The binder covers a short helix and the neighbouring loops of a bacterial 4Fe-4S ferredoxin-type domain-containing protein. This surface combines exposed leucine and phenylalanine side chains with a glutamate and a pair of lysines. Every structure and binding outcome described here is computed, and none comes from measurement.

Target sequence: MKGKIEIDQDLCKGCELCIFFCPKKLITLSDKLNAAGYPPSAFSGNGECTGCATCALVCPEVAIEVYRG

Starting antibody Fv: VH: QVQLLESGGKLVKPGGSLRLSCAASGFTLNKYHMIWIRQAPGKGLEWISYILSRSGYQIYADSLMGRFTISRDNAKNSLYLQMNSLRTEDTAVYYCARDDDYSDGSSYAIRLFEHWGQGTLVTVSS VL: DIVMTQSPLSLPVTPGEPASISCRSSQSLVDSDGDTFLEWYLQKPGQSPQLLIYLASNRFSGVPDRFSGSGSGTDFTLKISRVEAEDAGVYYCMQSLQMPLTFGGGTKVEIK

Predicted structure:
């Protein structure tokens, strides 16, 4: 099952929970800061995402949407 | 030459407070998730808390009921555990460890603890 | 919480003989990709734990090949093909599938 996520770059505060809990390591912290001064998370998009939604469940800012194909 | 050294363990009365330190050398502390694990005398290992590498976000075992706080000082390359409202069941050797977050080009996020300190003993007794 | 149960509690072993340690989890440790999130650690007397096996069956760097891990699902085994004196200590399994991280109660290997 292929999945995809989208991370709201303005809501994300870079807490790393989605990175920590992603079993496929598809999420990293950005090198650039958003307008609020946080380094938001970024999704690699390499096709290995299963759409498990763990990242969205743990996100304290509710910044992540999960899509499944 | 990665080294972790815990300190601050001592005898404390129930209800007391104590702060443990973990001095790191041979690596930059905030590049790795860091963890506290304890071991009661003659017992097994129990995870206590994580602090995440870049953000400093903190995760705790529910059994601690908010009594412990993990923190770090990146300038001193040191990890801390603040323990409040101590109970006799908190008597243990406390270890800090580095989460190596192993990835060999695979897609796995793996909790691997290769490097541990030697531990510091906290005794909670009347 | 995933409960980890080890057996036996104590295992006296004659040097040169095999040893087998069992670990059981209260729920499957296999993720959606088929990987098994179980680790083995050895704590030698007076020392902090050291990593032996990760993902149920992979030897960590520098671990002798007399150590092998096996199992999937909920039942796991650590085997030492020919026990040496330096293998004495307490062996712990740990599940790394989900938080909180949880450990087995330990198996003390003693050299007779």
């Amino acid at each position: 099952m292929k999945g995809k996520i989208e991370i709201d770059q303005d809501l994300c505060k870079g807490c790393e929970l989605c990175i920590f809990f992603c079993p496929k390591k598809l999420i990293t912290l950005s090198d650039k800061l958003n307008a609020a001064g946080y380094p938001p998370s970024a999704f690699s998009g390499n096709g290995e995402c299963t759409g498990c939604a763990t990242c969205a469940l743990v996100c304290p800012e509710v910044a992540i949407e999960v899509y499944r194909g | 030459q990665v080294q972790l050294l815990e300190s601050g363990g001592k005898l404390v009365k129930p209800g007391g407070s104590l702060r443990l330190s973990c001095a790191a050398s041979g690596f930059t502390l905030n590049k790795y998730h860091m963890i506290w694990i304890r071991q009661a005398p003659g017992k097994g290992l129990e995870w206590i808390s994580y602090i995440l590498s870049r953000s400093g976000y903190q995760i705790y075992a529910d059994s601690l009921m908010g009594r412990f706080t993990i923190s770090r000082d990146n300038a001193k390359n040191s990890l801390y555990l603040q323990m409040n409202s101590l109970r006799t069941e908190d008597t243990a050797v406390y270890y800090c460890a580095r989460d190596d977050d192993y990835s060999d080009g695979s897609s796995y996020a793996i909790r691997l603890f290769e490097h541990w300190g030697q531990g510091t003993l906290v005794t909670v007794s009347s | 919480d995933i409960v980890m149960t080890q057996s036996p509690l104590s295992l006296p072993v004659t040097p040169g003989e095999p040893a087998s340690i069992s670990c059981r989890s209260s729920q499957s440790l296999v993720d959606s990709d088929g990987d098994t999130f179980l680790e083995w650690y050895l704590q030698k007397p007076g020392q902090s734990p050291q990593l032996l096996i990760y993902l149920a069956s992979n030897r960590f760097s520098g671990v002798p090949d007399r150590f092998s891990g096996s199992g999937s699902g909920t039942d796991f085994t650590l085997k030492i093909s020919r026990v040496e004196a330096e293998d004495a200590g307490v062996y712990y399994c740990m599940q790394s599938l989900q938080m909180p991280l949880t450990f087995g109660g330990g198996t003390k290997v003693e050299i007779k």

Numbering is sequential along each chain. Antibody residues are marked VH or VL, and unmarked residues belong to the target. Each variant is built on, and compared with, the incumbent, the best design so far.

In the starting model, VH CDR-H2 lies against Cys15, Glu16 and Leu17. The helical Phe20 is surrounded by VH His33, Tyr50, Leu52, Ile59 and Arg111 and by VL Met99. Salt bridges join VH Asp101 to Lys25 and VL Asp33 to Lys24.

VH D101I+S107G+Y108E ranks far worse than the starting design and has no reliable predicted pose. In CDR-H3, isoleucine cannot keep the salt bridge from VH Asp101 to Lys25, while VH Ser107 and Tyr108 only graze the Pro23–Lys25 loop. The lost charge pair is a plausible cause, although the replacements are not separated.

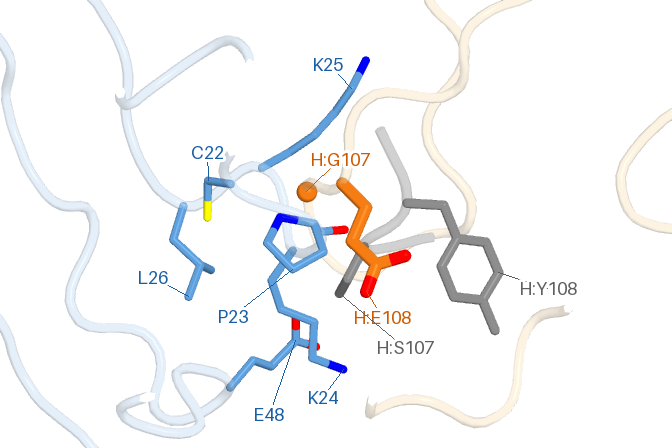
VH Y108E+S107G laid onto the incumbent's pose near Pro23, Lys24 and Lys25, with old side chains gray, new ones orange and target residues blue. Throughout, dashed lines are the polar contacts of just the one model drawn; the text goes by what most predictions agree on, which may be fewer bonds.

With VH S53K+S55D+Y108F+R111K, the modelled interaction gets much weaker, and the placement becomes uncertain. VH Ser53 and Ser55 both hydrogen-bond to Glu16 in the incumbent, and aspartate at VH 55 would put a like charge beside it. The variant also alters VH Arg111, which rests against Phe20, and the peripheral VH Tyr108.

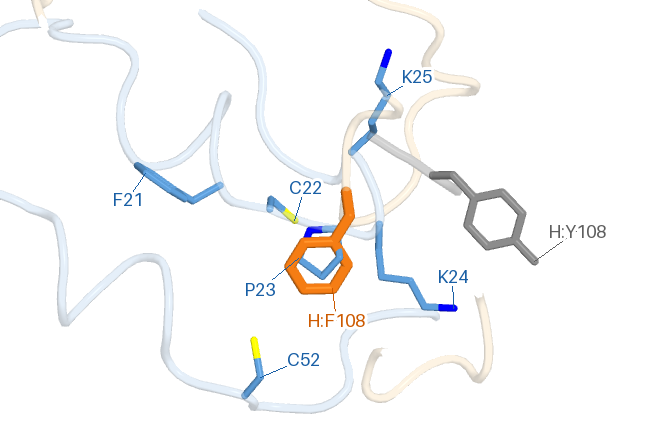
VH Y108F overlaid on the incumbent's pose, with the target from Phe21 to Lys25.

VH S53F alone is predicted to be damaging, leaving no dependable pose. Phenylalanine removes a hydroxyl that hydrogen-bonds to Glu16 and brings a large nonpolar ring toward the carboxylate. This CDR-H2 position appears to need polarity, small size or both.

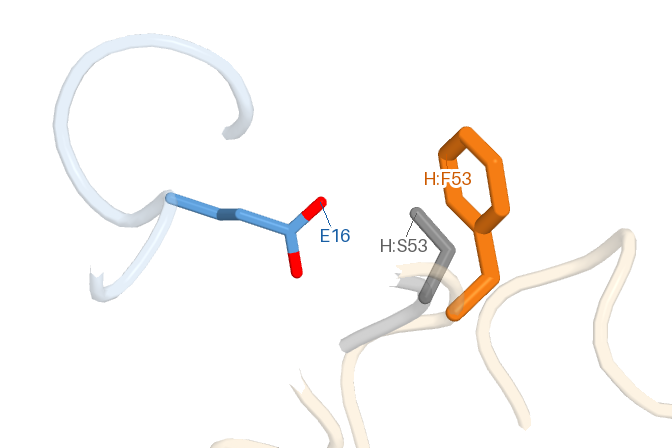
VH S53F beside target Glu16.

VH Y50S+L52W+I59V+S103R is predicted to destabilize the complex severely, and its binding geometry is unresolved. VH Tyr50, Leu52 and Ile59 all line the site for Phe20, and the latter two also meet Leu17. Shrinking two walls while enlarging another probably spoils the fit. VH Ser103 has no persistent contact to lose.

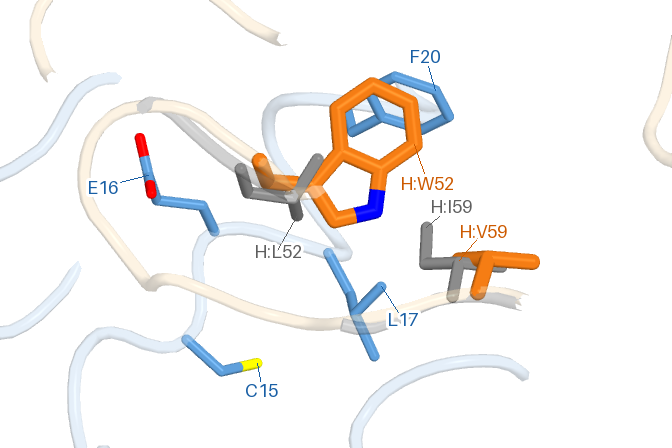
VH L52W+I59V superposed on the incumbent's pose, near Leu17 and Phe20.

The single replacement VH G56F ranks far worse, with no trustworthy pose. VH Gly56 only brushes Glu16, so contacts do not explain the loss. Glycine may allow a backbone turn in CDR-H2 that phenylalanine disfavors.

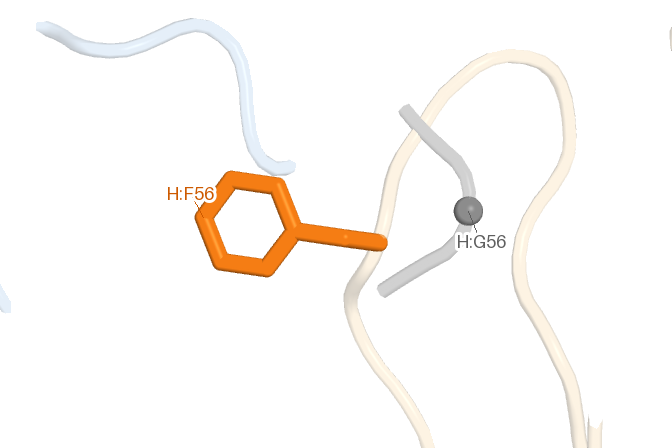
VH G56F laid onto the incumbent's pose, with no target residue close enough to draw.

VH L52V+S53P+R54T+Y57P is predicted to bind far more weakly and cannot be placed with confidence. The original residues hydrogen-bond to Glu16 and cover Cys15, Leu17, Phe20 and Leu29. Proline lacks an amide hydrogen and restricts the backbone, so the new sequence may distort CDR-H2 as well as remove side-chain contacts.

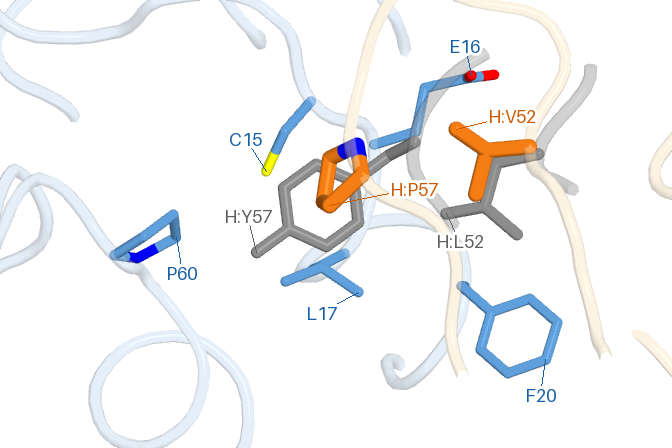
VH Y57P+L52V overlaid on the incumbent's pose, with Cys15, Glu16, Leu17 and Phe20.

For VH S53K+R54Y+S55Y+I59T, the prediction is again a large loss with no settled pose. Bulky residues replace the serines that bond to Glu16, including VH Ser55, which also bonds to the Cys15 backbone. Crowding is a likely explanation, but VH Arg54 near Leu29 and VH Ile59 against Leu17 and Phe20 change too.

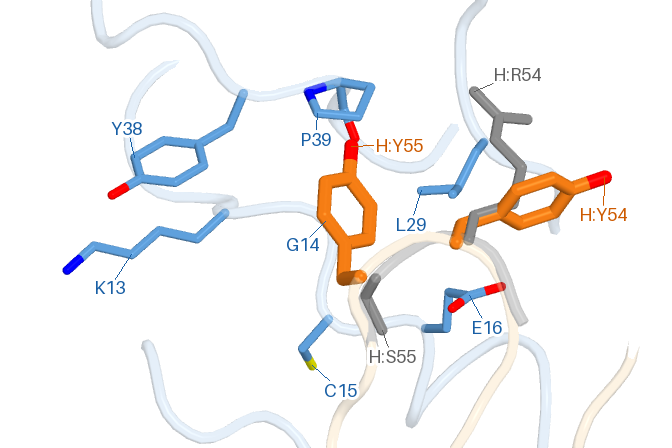
VH S55Y+R54Y superposed on the incumbent's pose, near Cys15, Glu16, Leu29 and Pro39.

VH S103E is predicted to be tolerated, ranking about level with the incumbent, which is retained. Neither serine nor glutamate at this CDR-H3 position makes a lasting target contact, so the added charge apparently finds no partner. VH Arg54 stops packing against Glu16, without evident cost.

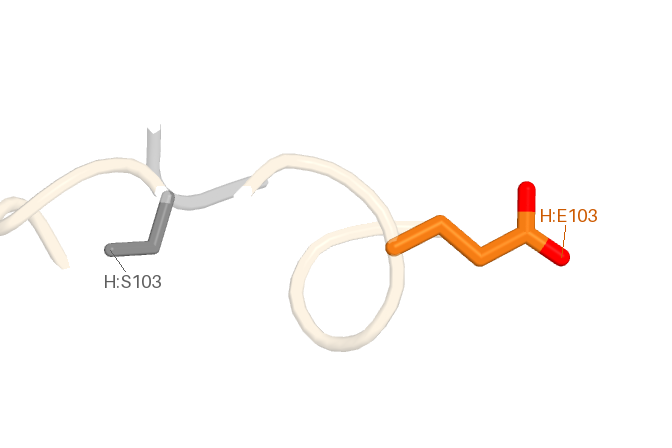
VH S103E with the earlier binder laid onto the new pose, and no target residue within drawing range.

VH D101Y+S107Y+Y108H ranks worse, and its pose is uncertain. Tyrosine gives up the charge that pairs VH Asp101 with Lys25. The other replacements put rings where the incumbent only skims Pro23, Lys24 and Lys25, and evidently do not rescue the combination.

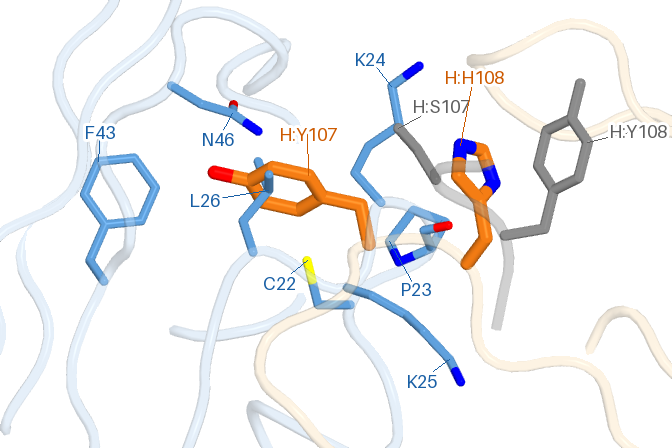
VH S107Y+Y108H laid onto the incumbent's pose, beside Pro23, Lys24, Lys25 and Asn46.

VL D33F is predicted to bind more tightly and becomes the incumbent. The CDR-L1 aspartate forms a salt bridge with Lys24, whereas phenylalanine lies against Pro23, Lys24 and Thr50. The proline ring, lysine methylenes and threonine methyl group offer nonpolar surface, and covering it seems to be worth more than the exposed charge pair. VH Arg54 loses its packing against Glu16 here as well.

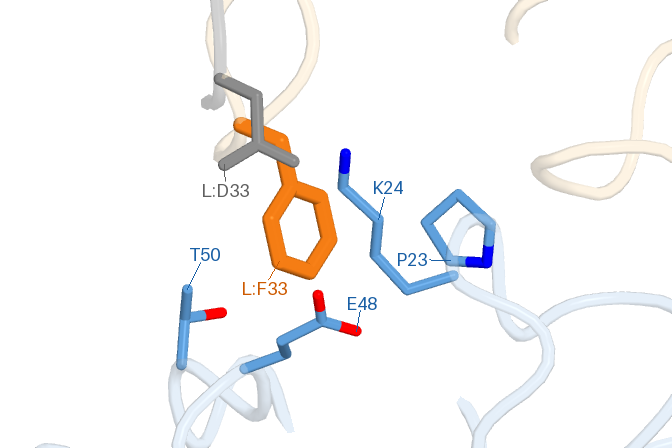
VL D33F with Pro23, Lys24, Glu48 and Thr50.

On this new background, VH H33L+Y50M+S53Y+S55F is predicted to be severely damaging and yields no reliable pose. Aliphatic side chains replace the rings of VH His33 and Tyr50 around Phe20, and aromatics replace the serines bonded to Glu16. Either disturbance could account for the result.

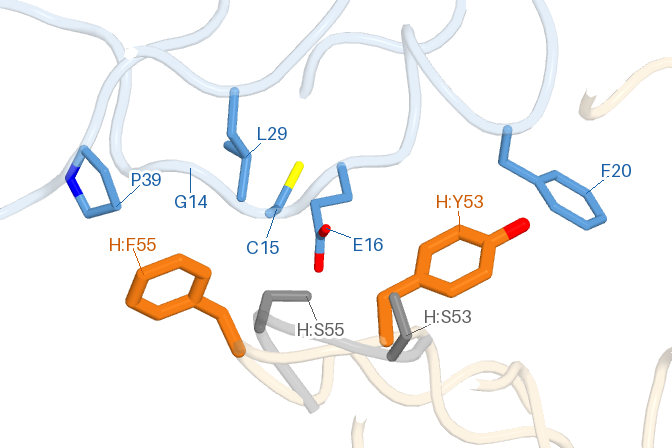
VH S55F+S53Y near Cys15, Glu16 and Phe20.

The modelled interaction also gets much weaker with VH L52A+Y108E plus VL S32A+M99I, whose placement is unresolved. Alanine is probably too short to reproduce the contacts of VH Leu52 with Glu16, Leu17 and Phe20. VL Met99, against Phe20 and Phe21, and VH Tyr108, now against Pro23 and Lys24, are replaced at the same time. VL Ser32 is only marginally near Thr50 and Cys52.

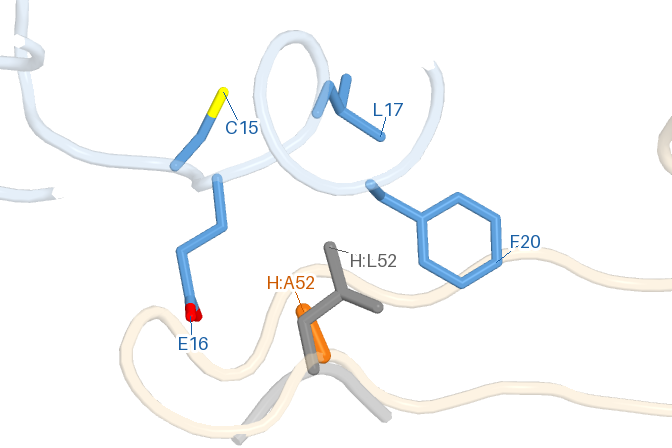
VH L52A overlaid on the incumbent's pose, with Glu16, Leu17 and Phe20.

VH Y50D+D101E plus VL F37G ranks far worse, without a dependable pose. Aspartate at VH 50 would set a charge against Phe20 in place of an aromatic ring. Glutamate at VH 101 keeps the charge that engages Lys25 but changes its reach, and VL Phe37, which has no steady target contact, may support nearby loops. Their separate effects are unknown.

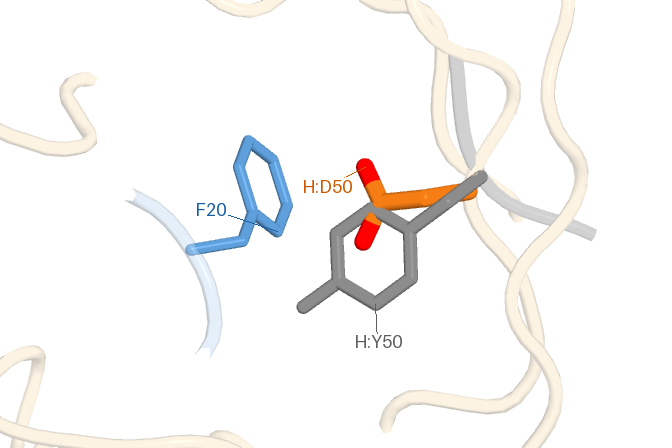
VH Y50D beside target Phe20.

VH D101Q is predicted to destabilize the complex. The aspartate makes a salt bridge and a backbone hydrogen bond with Lys25, whereas glutamine keeps no stable contact. The main-chain bond between VH Ala109 and Pro23 also disappears. This isolated replacement suggests that an acid near Lys25 helps hold CDR-H3 in place.

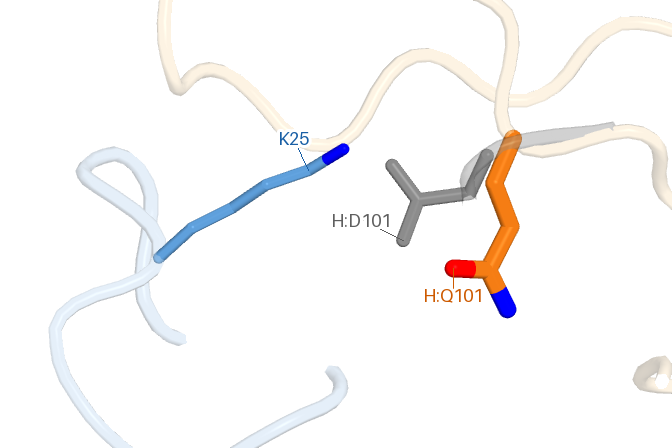
VH D101Q beside target Lys25.

VH L52M+S53H plus VL S32W is predicted to bind much more weakly and has no well-defined pose. All three side chains become longer or bulkier: VH Leu52 beside Leu17 and Phe20, VH Ser53 at Glu16, and VL Ser32 at the rim near Thr50. Crowding is possible, though it cannot be assigned to one site.

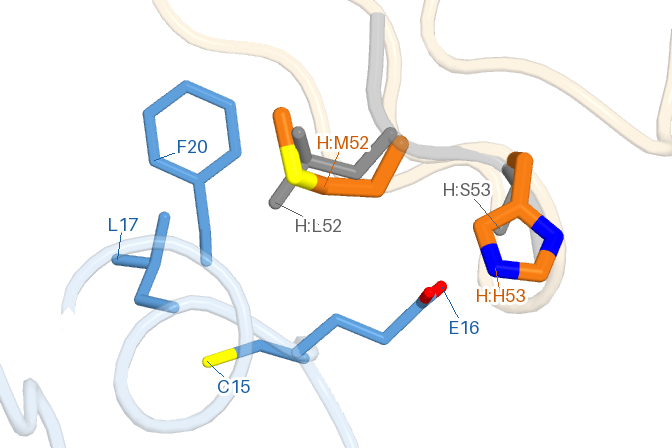
VH L52M+S53H with Cys15, Glu16, Leu17 and Phe20.

VH H33F+S53T+Y108N+I110F is predicted to be advantageous and is carried forward. VH Phe33 keeps a ring against Phe20, and VH Thr53 preserves the hydrogen bond to Glu16 while adding a backbone one. VH Phe110 reaches Pro23 and Lys25, where isoleucine had no lasting contact. VH Asn108 gives up the tyrosine's packing and only grazes Lys24 and Glu48.

Nearby, VH Asp101 settles against Lys25 and VH Arg111 bonds to the Phe20 backbone. VH Ala109 trades its Pro23 bond and Lys25 packing for a backbone hydrogen bond to Lys25. The gain may reflect this rearrangement, and no single replacement can be credited.

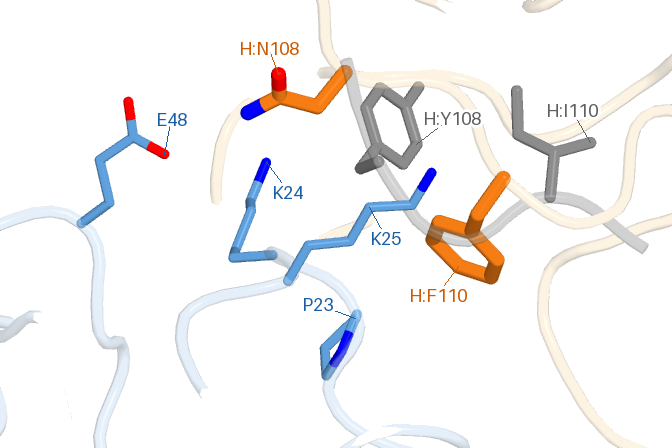
VH Y108N+I110F with Pro23, Lys24, Lys25 and Glu48.

With VH Y57V+D99E plus VL S96T, the modelled interaction gets stronger, and the variant becomes the incumbent. VH Glu99 forms a salt bridge with Lys25 that the shorter aspartate did not make. VH Val57 keeps the Cys15 contact but loses Leu17, and VL Thr96 comes just within reach of Pro23, where serine had no steady contact.

Elsewhere, VH Phe33 meets Ile19, VH Ser107 meets Asn46, and VH Asn108 bonds to the Glu48 backbone. VH Leu52 leaves Leu17, and VH Ala109 and Phe110 lose their Lys25 hydrogen bond and packing, respectively. The new salt bridge is a plausible contributor, but it is not tested alone.

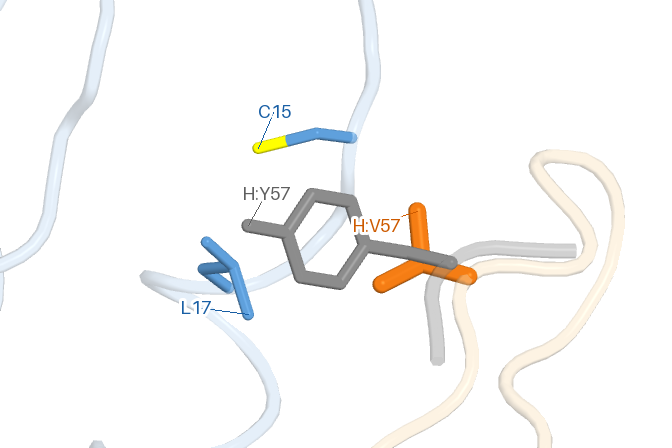
VH Y57V with Cys15 and Leu17.

The best design overall thus carries VH H33F+S53T+Y57V+D99E+Y108N+I110F and VL D33F+S96T. It ranks far better than the start, and its interface is predicted with confidence.

Final sequence: VH: QVQLLESGGKLVKPGGSLRLSCAASGFTLNKYFMIWIRQAPGKGLEWISYILTRSGVQIYADSLMGRFTISRDNAKNSLYLQMNSLRTEDTAVYYCAREDDYSDGSSNAFRLFEHWGQGTLVTVSS VL: DIVMTQSPLSLPVTPGEPASISCRSSQSLVDSFGDTFLEWYLQKPGQSPQLLIYLASNRFSGVPDRFSGSGSGTDFTLKISRVEAEDAGVYYCMQTLQMPLTFGGGTKVEIK

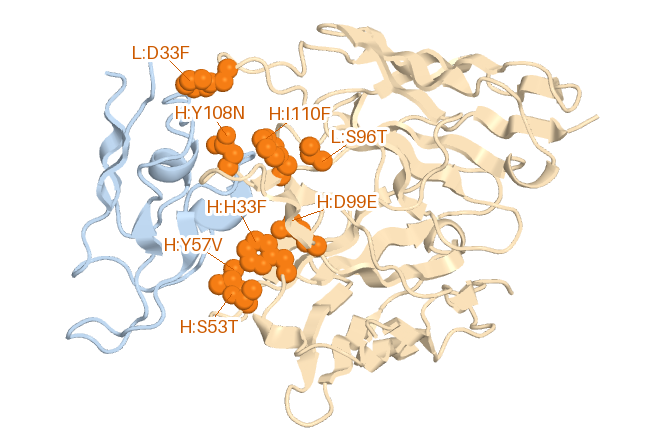
The whole final complex, with the target pale blue, the binder pale orange and side chains that differ from the start as orange spheres.

The predictions favor a close, largely nonpolar enclosure for Phe20 and its helical neighbours, supplied in the final model by VH Phe33, Tyr50, Leu52 and Ile59 and VL Met99. At Cys15 and Glu16, they favor a compact hydrogen-bonding CDR-H2, with serine or threonine at VH 53, the backbone of VH Arg54, serine at VH 55 and glycine at VH 56.

Around Lys24 and Lys25, the favored arrangement mixes acids with aromatics. VH Glu99 holds the final salt bridge to Lys25, with VH Asp101 alongside, while VL Asp31 and Asp35 pair with Lys24. VH Phe110 and VL Phe37 cover the Pro23–Lys24 stretch. VL Phe33, the only replacement shown to be advantageous on its own, ends up against Lys2 and the Glu48–Thr50 loop, where the polar VH Asn108 also bonds. Like charges remain close between VH Arg111 and Lys25, and between VL Asp35 and Glu48.

Single replacements argue against a bulky ring at VH 53 or 56 and against neutralizing VH Asp101, and they show no predicted benefit from an acid at VH 103. Combined replacements suggest, less decisively, avoiding proline in CDR-H2, large or acidic side chains at VH 55, and charges or major size changes in the residues enclosing Phe20.